Redesigning a minibinder against flagellar FliJ

The starting design was an 82-residue helical minibinder that laid its second and third helices against a helical face of FliJ, a flagellar protein from Kordiimonadaceae.

Target sequence: MADLSGIIRFRKWELDEKRRELAVLFEERNAIEHRIELLDQEMLEQQSMKDSDIGSVTLGAYIEGARKKRAWLLEDMRKKDTDIEAKQEVVSDAFRELKTLEIAERRQQERARQEIARQEQAELDELGLQAYEKRLKE

Starting binder sequence: VSEDDRERRRRRSEEEEIWALIRSLVRRVRETGSIKSARRAFYSALSKKSSSFSSRDAILKAIEEFEDRLWEIRQERERARR

Predicted structure:
Amino acid sequence: MADLSGIIRFRKWELDEKRRELAVLFEERNAIEHRIELLDQEMLEQQSMKDSDIGSVTLGAYIEGARKKRAWLLEDMRKKDTDIEAKQEVVSDAFRELKTLEIAERRQQERARQEIARQEQAELDELGLQAYEKRLKE
Amino acid sequence: VSEDDRERRRRRSEEEEIWALIRSLVRRVRETGSIKSARRAFYSALSKKSSSFSSRDAILKAIEEFEDRLWEIRQERERARR
Repeated sequence: MADLSGIIRFRKWELDEKRRELAVLFEERNAIEHRIELLDQEMLEQQSMKDSDIGSVTLGAYIEGARKKRAWLLEDMRKKDTDIEAKQEVVSDAFRELKTLEIAERRQQERARQEIARQEQAELDELGLQAYEKRLKE
Repeated sequence: VSEDDRERRRRRSEEEEIWALIRSLVRRVRETGSIKSARRAFYSALSKKSSSFSSRDAILKAIEEFEDRLWEIRQERERARR
């Protein structure tokens, strides 16, 4: 009997690994998004303090630096989204391959059950024929 | 606290949007839609709303549900060609 169950177990393990990798990418993207949220909140708080004469010069330099950092974070998030898109294709392909193997295994098991039943019926038919033939010789 | 409750409600609503999206995309695909387009739409939405899910396991369950339903449609289409 071809051992589809062993292949299926390996493919399930591979699929789980790829799904975990995708989830890690989601978590990394969420961390970047959270950093952007914190940066935006900090910028709003600093702008509410701009009434100070001394603070207005320092605030301008801070805001310019913060906007550059925000742009870097957005680019990092875009790169992560690209990685996510690639990984989801891998997950979808692995899912299809696993399902195909599971169908093949189910069909193989059904054929094996039908062959056993056919063989059992043939044995019963042969026994009945032998009993009939024995009765005729008397 | 009020802000915390509002954010929790928003995240739950966004997660529920993903489950509603699964149902909508699956229905559209069954009606002659593209599996490839549906996959692109689903994963794009999931990526953007993943921070609203309660756990990594919930994200994985959404992926599993969506892929199972698409696989069923592919099998239905192959049988119909017979």

On the binder's second helix, Leu46, Ser47 and Ser50 gathered around target Phe26, while Arg39 and Tyr43 met target Ser92 and Gln88, respectively. The third helix ran from a salt bridge between binder Arg56 and target Glu27, past target Arg19 and Phe95, to binder Trp71, which rested on target Lys99 and Ile103.

All structures and effects described here came from computation rather than experiment. Each trial made one or more swaps in the template, the best binder up to that point, and was judged against it.

1. Changing glutamate 67 to glutamine yielded a binder predicted to hold the target more tightly. The glutamate had hydrogen-bonded to target Ser92 and lain against Phe95. The glutamine kept the contact with Phe95 but bonded to target Arg19 instead. A neutral amide, able to both donate and accept hydrogen bonds, may suit this spot beside an aromatic ring better than a charge does. This design became the template.

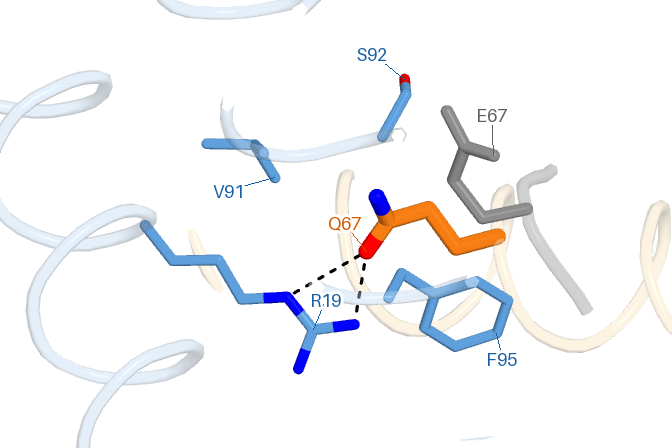
Glutamate 67 to glutamine, with the old side chain in gray, the new in orange, and target Arg19, Val91, Ser92 and Phe95 in blue. Only one of the repeated predictions is pictured each time, with dashes for its possible hydrogen bonds; the description keeps to bonds found in a majority of the models.

2. The predicted consequence of changing arginine 39 to glutamate, serine 50 to glycine and glutamine 67 to phenylalanine was greatly weakened binding. Binder position 39 lost its hydrogen bond to target Gln88 and its salt bridge to Glu89, and Gly50 kept only a backbone bond to target Asn30. Phe67 nestled against target Val91, Ser92 and Phe95 but could not hydrogen-bond to Arg19. With polar contacts lost at all three sites, no single swap could be blamed.

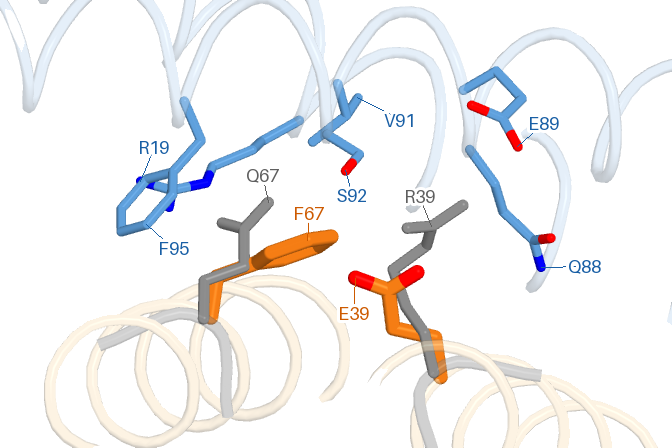
Glutamine 67 to phenylalanine and arginine 39 to glutamate, with target Arg19, Gln88, Glu89 and Phe95.

3. Compared with the template, the binder with serine 47 changed to tryptophan showed a large loss of predicted affinity. The serine had sat against target Phe26 and Arg29, and the variant could not be placed reliably on the target. The bulky indole was probably too large for that space.

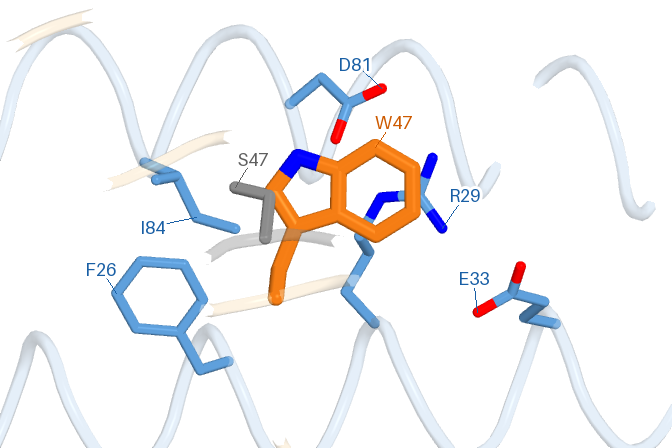
Serine 47 to tryptophan, with target Phe26, Arg29 and Ile84.

4. Changing leucine 46 to methionine, arginine 56 to tyrosine and isoleucine 63 to leucine probably impaired binding, by prediction. Binder Met46 still touched target Phe26, and Leu63 added target Arg19 to its contact with Leu22. Tyr56 replaced the salt bridge to target Glu27 with a hydrogen bond, while binder Arg39 lost its bond to target Gln88. These modest shifts did not single out a cause.

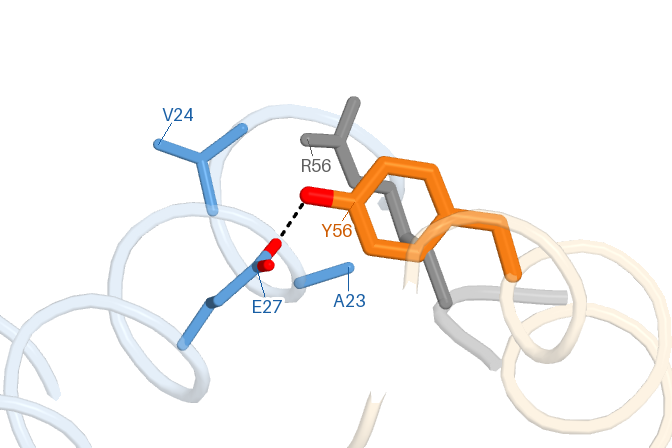
Arginine 56 to tyrosine, with target Ala23, Val24 and Glu27.

5. With only arginine 39 changed to glutamate, the template was predicted to be roughly matched as a binder. The links to target Gln88 and Glu89 disappeared, and the glutamate merely grazed Ser92. Those links therefore seemed dispensable, which pointed to binder positions 50 and 67 as likelier sources of the loss in trial 2. The template kept Arg39.

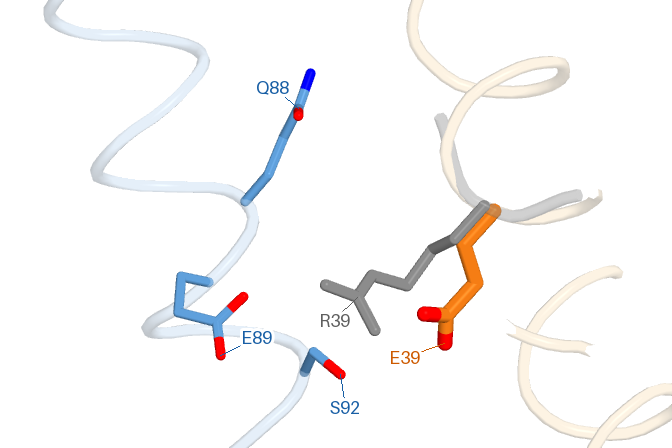
Arginine 39 to glutamate, with target Gln88, Glu89 and Ser92.

6. This trial changed serine 47 to glutamine, arginine 56 to lysine and tryptophan 71 to alanine, and the resulting binder was predicted to be far looser than the template. The original residues had touched target Phe26 and Arg29, Ala23 and Glu27, and Phe95 and Lys99, respectively. Alanine would remove most of the tryptophan's packing surface, but no dependable model of the complex emerged to show which swap mattered.

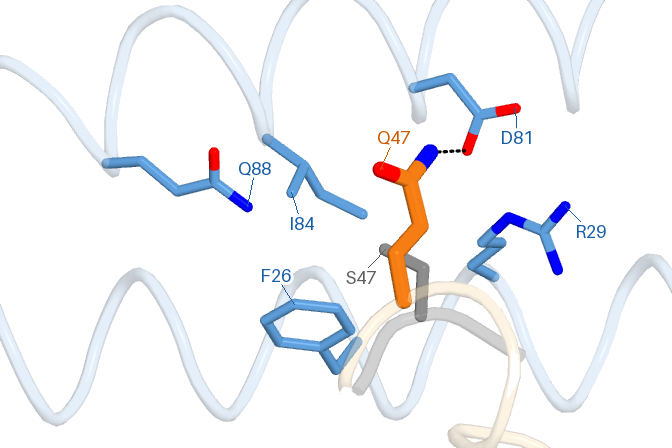
Serine 47 to glutamine, with target Phe26, Arg29 and Gln88.

7. Changing leucine 46 to phenylalanine, glutamate 64 to phenylalanine and arginine 74 to histidine yielded a much looser binder in the prediction. Binder Leu46 had rested on target Phe26 and Glu64 on target Arg19, while Arg74 had lain near the like charge of target Arg96. The new rings may have crowded the interface, although the variant's position was too uncertain to tell.

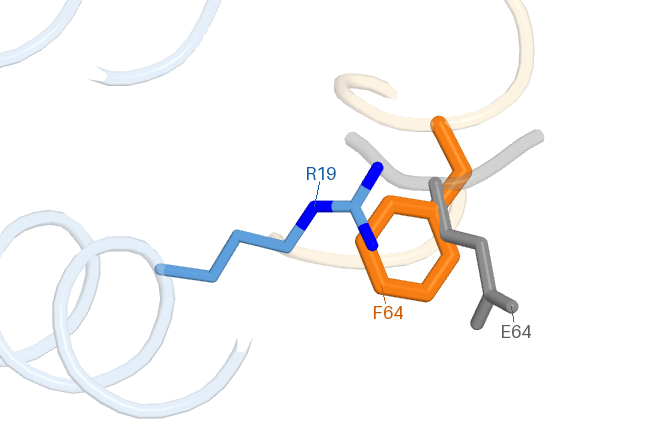
Glutamate 64 to phenylalanine, with target Arg19.

8. The computed consequence of changing tryptophan 71 to glutamate was essentially preserved binding. Like the tryptophan, the glutamate lay against target Phe95 and Lys99, and it added a salt bridge to Arg96. Charge pairing on this basic patch may have made up for the smaller side chain. The template kept Trp71.

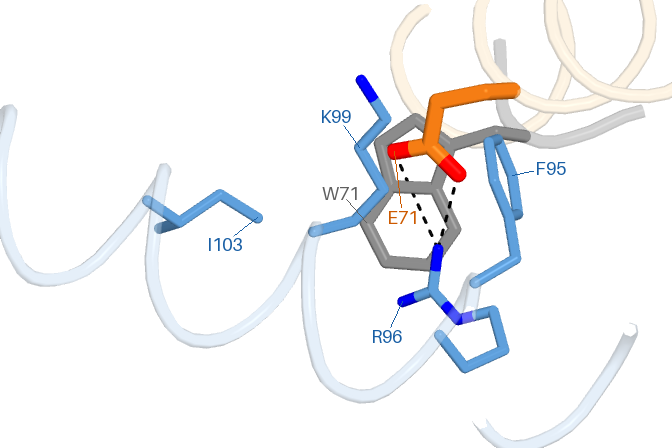
Tryptophan 71 to glutamate, with target Phe95, Arg96, Lys99 and Ile103.

9. Relative to the template, the binder with tyrosine 43 changed to tryptophan, aspartate 68 to glutamate and glutamine 75 to glutamate showed a gain in predicted affinity. Binder Asp68 had only brushed target Phe95 and Lys99, whereas the longer Glu68 packed against the first and formed a salt bridge with the second. Trp43 retained target Leu22 and Gln88 but left Phe26, and Glu75 made no lasting contact. The extra reach at position 68 was a plausible cause, though it was not tested alone. All three swaps entered the template.

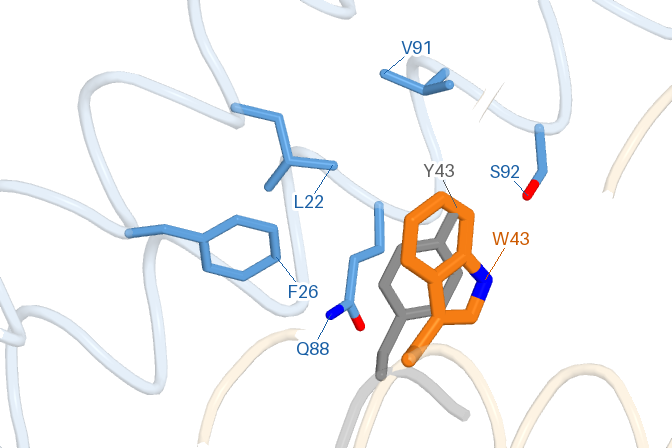
Tyrosine 43 to tryptophan, with target Leu22, Phe26 and Gln88.

10. Changing leucine 46 to isoleucine, serine 51 to glutamate, isoleucine 59 to histidine and glutamate 64 to histidine was predicted to impair binding severely. Binder Glu51 lost the serine's contact with target Asn30, but Ile46 and His59 kept their partners, and His64 gained a hydrogen bond to target Arg19. The contacts alone did not explain so large a drop. One possibility was that a polar histidine sat poorly against nonpolar target Ala23 and Phe26.

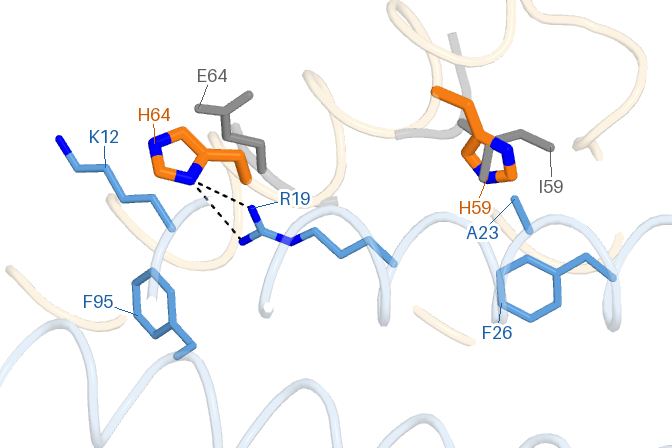
Isoleucine 59 to histidine and glutamate 64 to histidine, with target Arg19, Ala23 and Phe26.

11. With glutamine 67 changed back to glutamate, the template was predicted to remain by far the better binder. The glutamine had bonded to target Arg19 and leaned on Phe95, and the variant had no reliable placement. Although glutamate is nearly the same shape and might have been expected to attract the arginine, the result agreed with trial 1 in favoring a neutral amide.

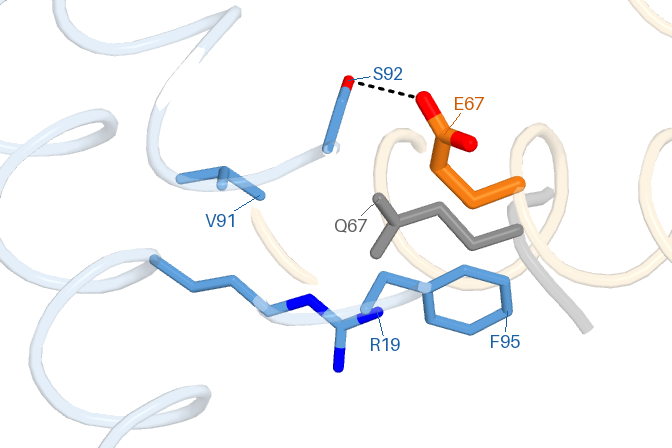
Glutamine 67 to glutamate, with target Arg19, Val91, Ser92 and Phe95.

12. This trial changed leucine 60 to valine, and the resulting binder was predicted to be tighter than the template. The valine kept the leucine's contacts with target Arg19 and Arg20 and also touched Asp16. Nearby, binder Asp57 gained a salt bridge to target Arg20, although binder Ile59 slipped off target Phe26. The shorter side chain may have let this part of the helix settle closer. Val60 was carried forward.

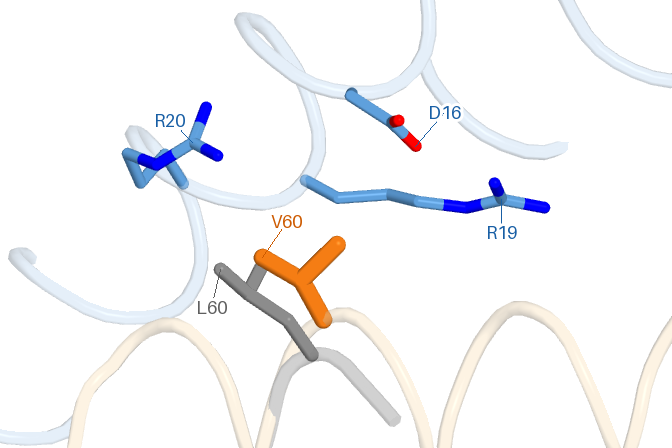
Leucine 60 to valine, with target Asp16, Arg19 and Arg20.

13. Changing serine 47 to threonine yielded a binder predicted to be about equivalent to the template. The threonine kept the contact with target Phe26 and also reached Arg29. An extra methyl group apparently fitted where tryptophan had not, but offered no clear advantage, and the serine stayed.

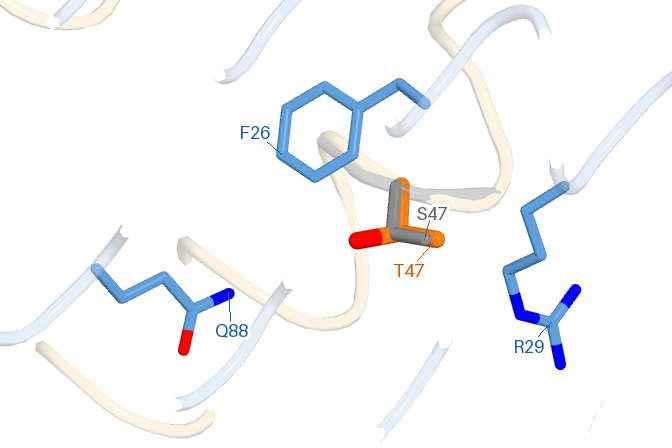
Serine 47 to threonine, with target Phe26, Arg29 and Gln88.

14. The modelled consequence of changing serine 51 to alanine, valine 60 to alanine, isoleucine 63 to methionine and glutamate 64 to aspartate was sharply weakened binding. Binder Ser51 had only skimmed target Asn30, but the other three residues had all packed around target Arg19. Reshaping them together may have undone that cluster, though no trustworthy complex was available to confirm it.

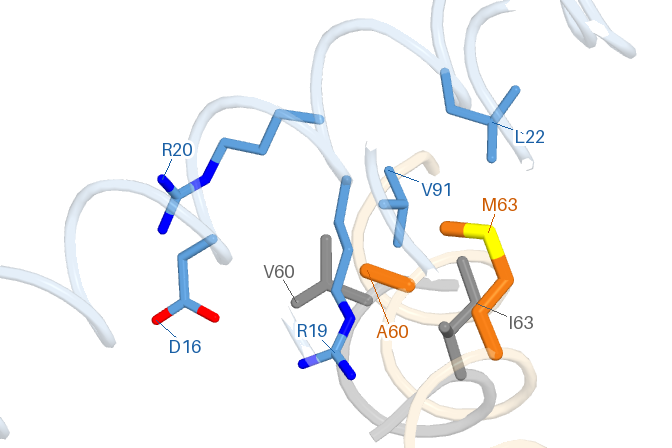
Isoleucine 63 to methionine and valine 60 to alanine, with target Asp16, Arg19, Arg20 and Leu22.

15. Compared with the template, the binder with arginine 56 changed to valine showed no appreciable change in predicted affinity. The arginine had stretched across target Arg20, Ala23 and Val24 and formed a salt bridge with Glu27, while the valine touched only Arg20. The bridge may have been worth little, as is common for charge pairs exposed to water. The template was unchanged.

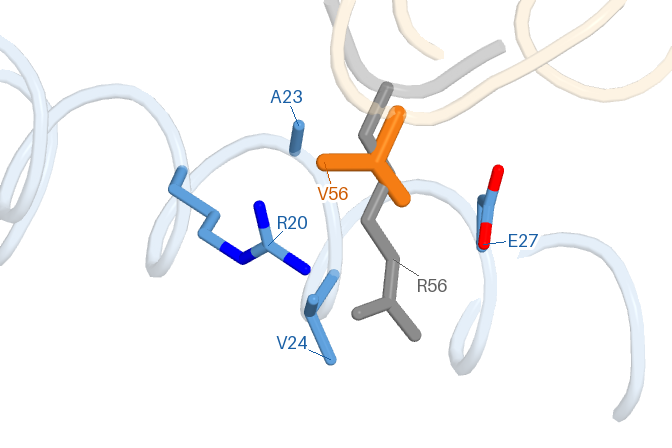
Arginine 56 to valine, with target Arg20, Ala23, Val24 and Glu27.

16. Changing glutamine 67 to leucine was predicted to impair binding greatly. The leucine still lay against target Phe95 but had no polar group with which to bond to Arg19. Together with the glutamate results, this suggested that the site needed a side chain that was both uncharged and able to form hydrogen bonds.

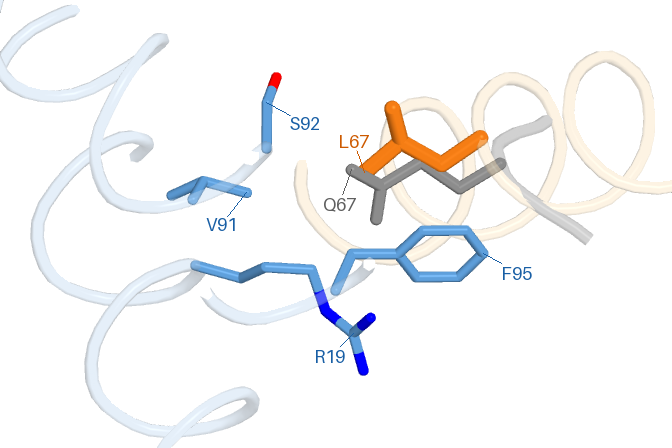
Glutamine 67 to leucine, with target Arg19, Val91, Ser92 and Phe95.

17. With serine 47 changed to glutamine, serine 51 to alanine, arginine 56 to valine and arginine 69 to threonine, the template was predicted to be outperformed. Binder Gln47 kept the contact with target Phe26, reached Arg29 and hydrogen-bonded to Asn30, against which Ala51 now packed. Val56 gave up the salt bridge to target Glu27 and lay on Arg20 and Ala23, while position 69 remained clear of the target. Elsewhere, binder Ile59 regained target Phe26, and Gln67 added a bond to the backbone of target Val91. Since Val56 alone had changed little, the closer fit around Asn30 was a plausible but unproven cause. Gln47 and Ala51 had each appeared in an earlier losing set, so a group's result need not apply to every member. All four swaps were kept.

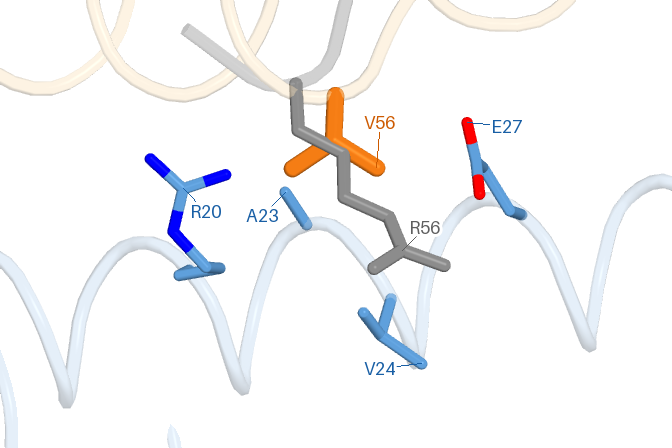
Arginine 56 to valine, with target Arg20, Ala23, Val24 and Glu27.

The design from trial 17 was the best overall, with a confidently modelled interface and far better predicted binding than the start. It combined the swaps from trials 1, 9, 12 and 17.

Final binder sequence: VSEDDRERRRRRSEEEEIWALIRSLVRRVRETGSIKSARRAFWSALQKKSASFSSVDAIVKAIEEFQETLWEIREERERARR

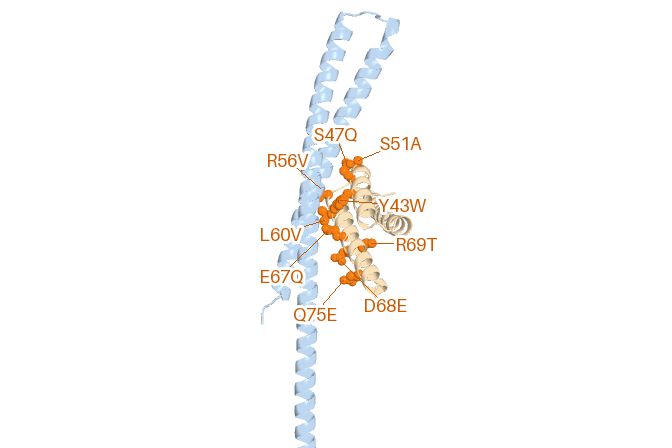
The final complex, with the target in pale blue, the binder in pale orange and side chains that differ from the start as orange spheres.

The predictions most clearly favored glutamine at binder position 67, where it packed on target Phe95 and hydrogen-bonded to Arg19 and the Val91 backbone. They also favored a compact valine at 60, against target Arg19 and Arg20, flanked by binder Asp57 pairing with Arg20 and by Ile63 and Glu64 lying on Arg19.

Around target Leu22 and Phe26, the best model used the nonpolar binder residues Trp43, Leu46 and Ile59, while Gln47 and Ser50 supplied hydrogen bonds to target Asn30. At the other end, binder Glu68 was long enough to pair with target Lys99, and position 71 accepted either tryptophan or glutamate. Support for Trp43, Gln47 and Glu68 came only from combined swaps, and the salt bridges from binder arginines 39 and 56 appeared optional.

The predictions argued against glutamate or leucine at binder position 67 and against tryptophan at 47. Less conclusively, they also disfavored reshaping several of the side chains around target Arg19 at once.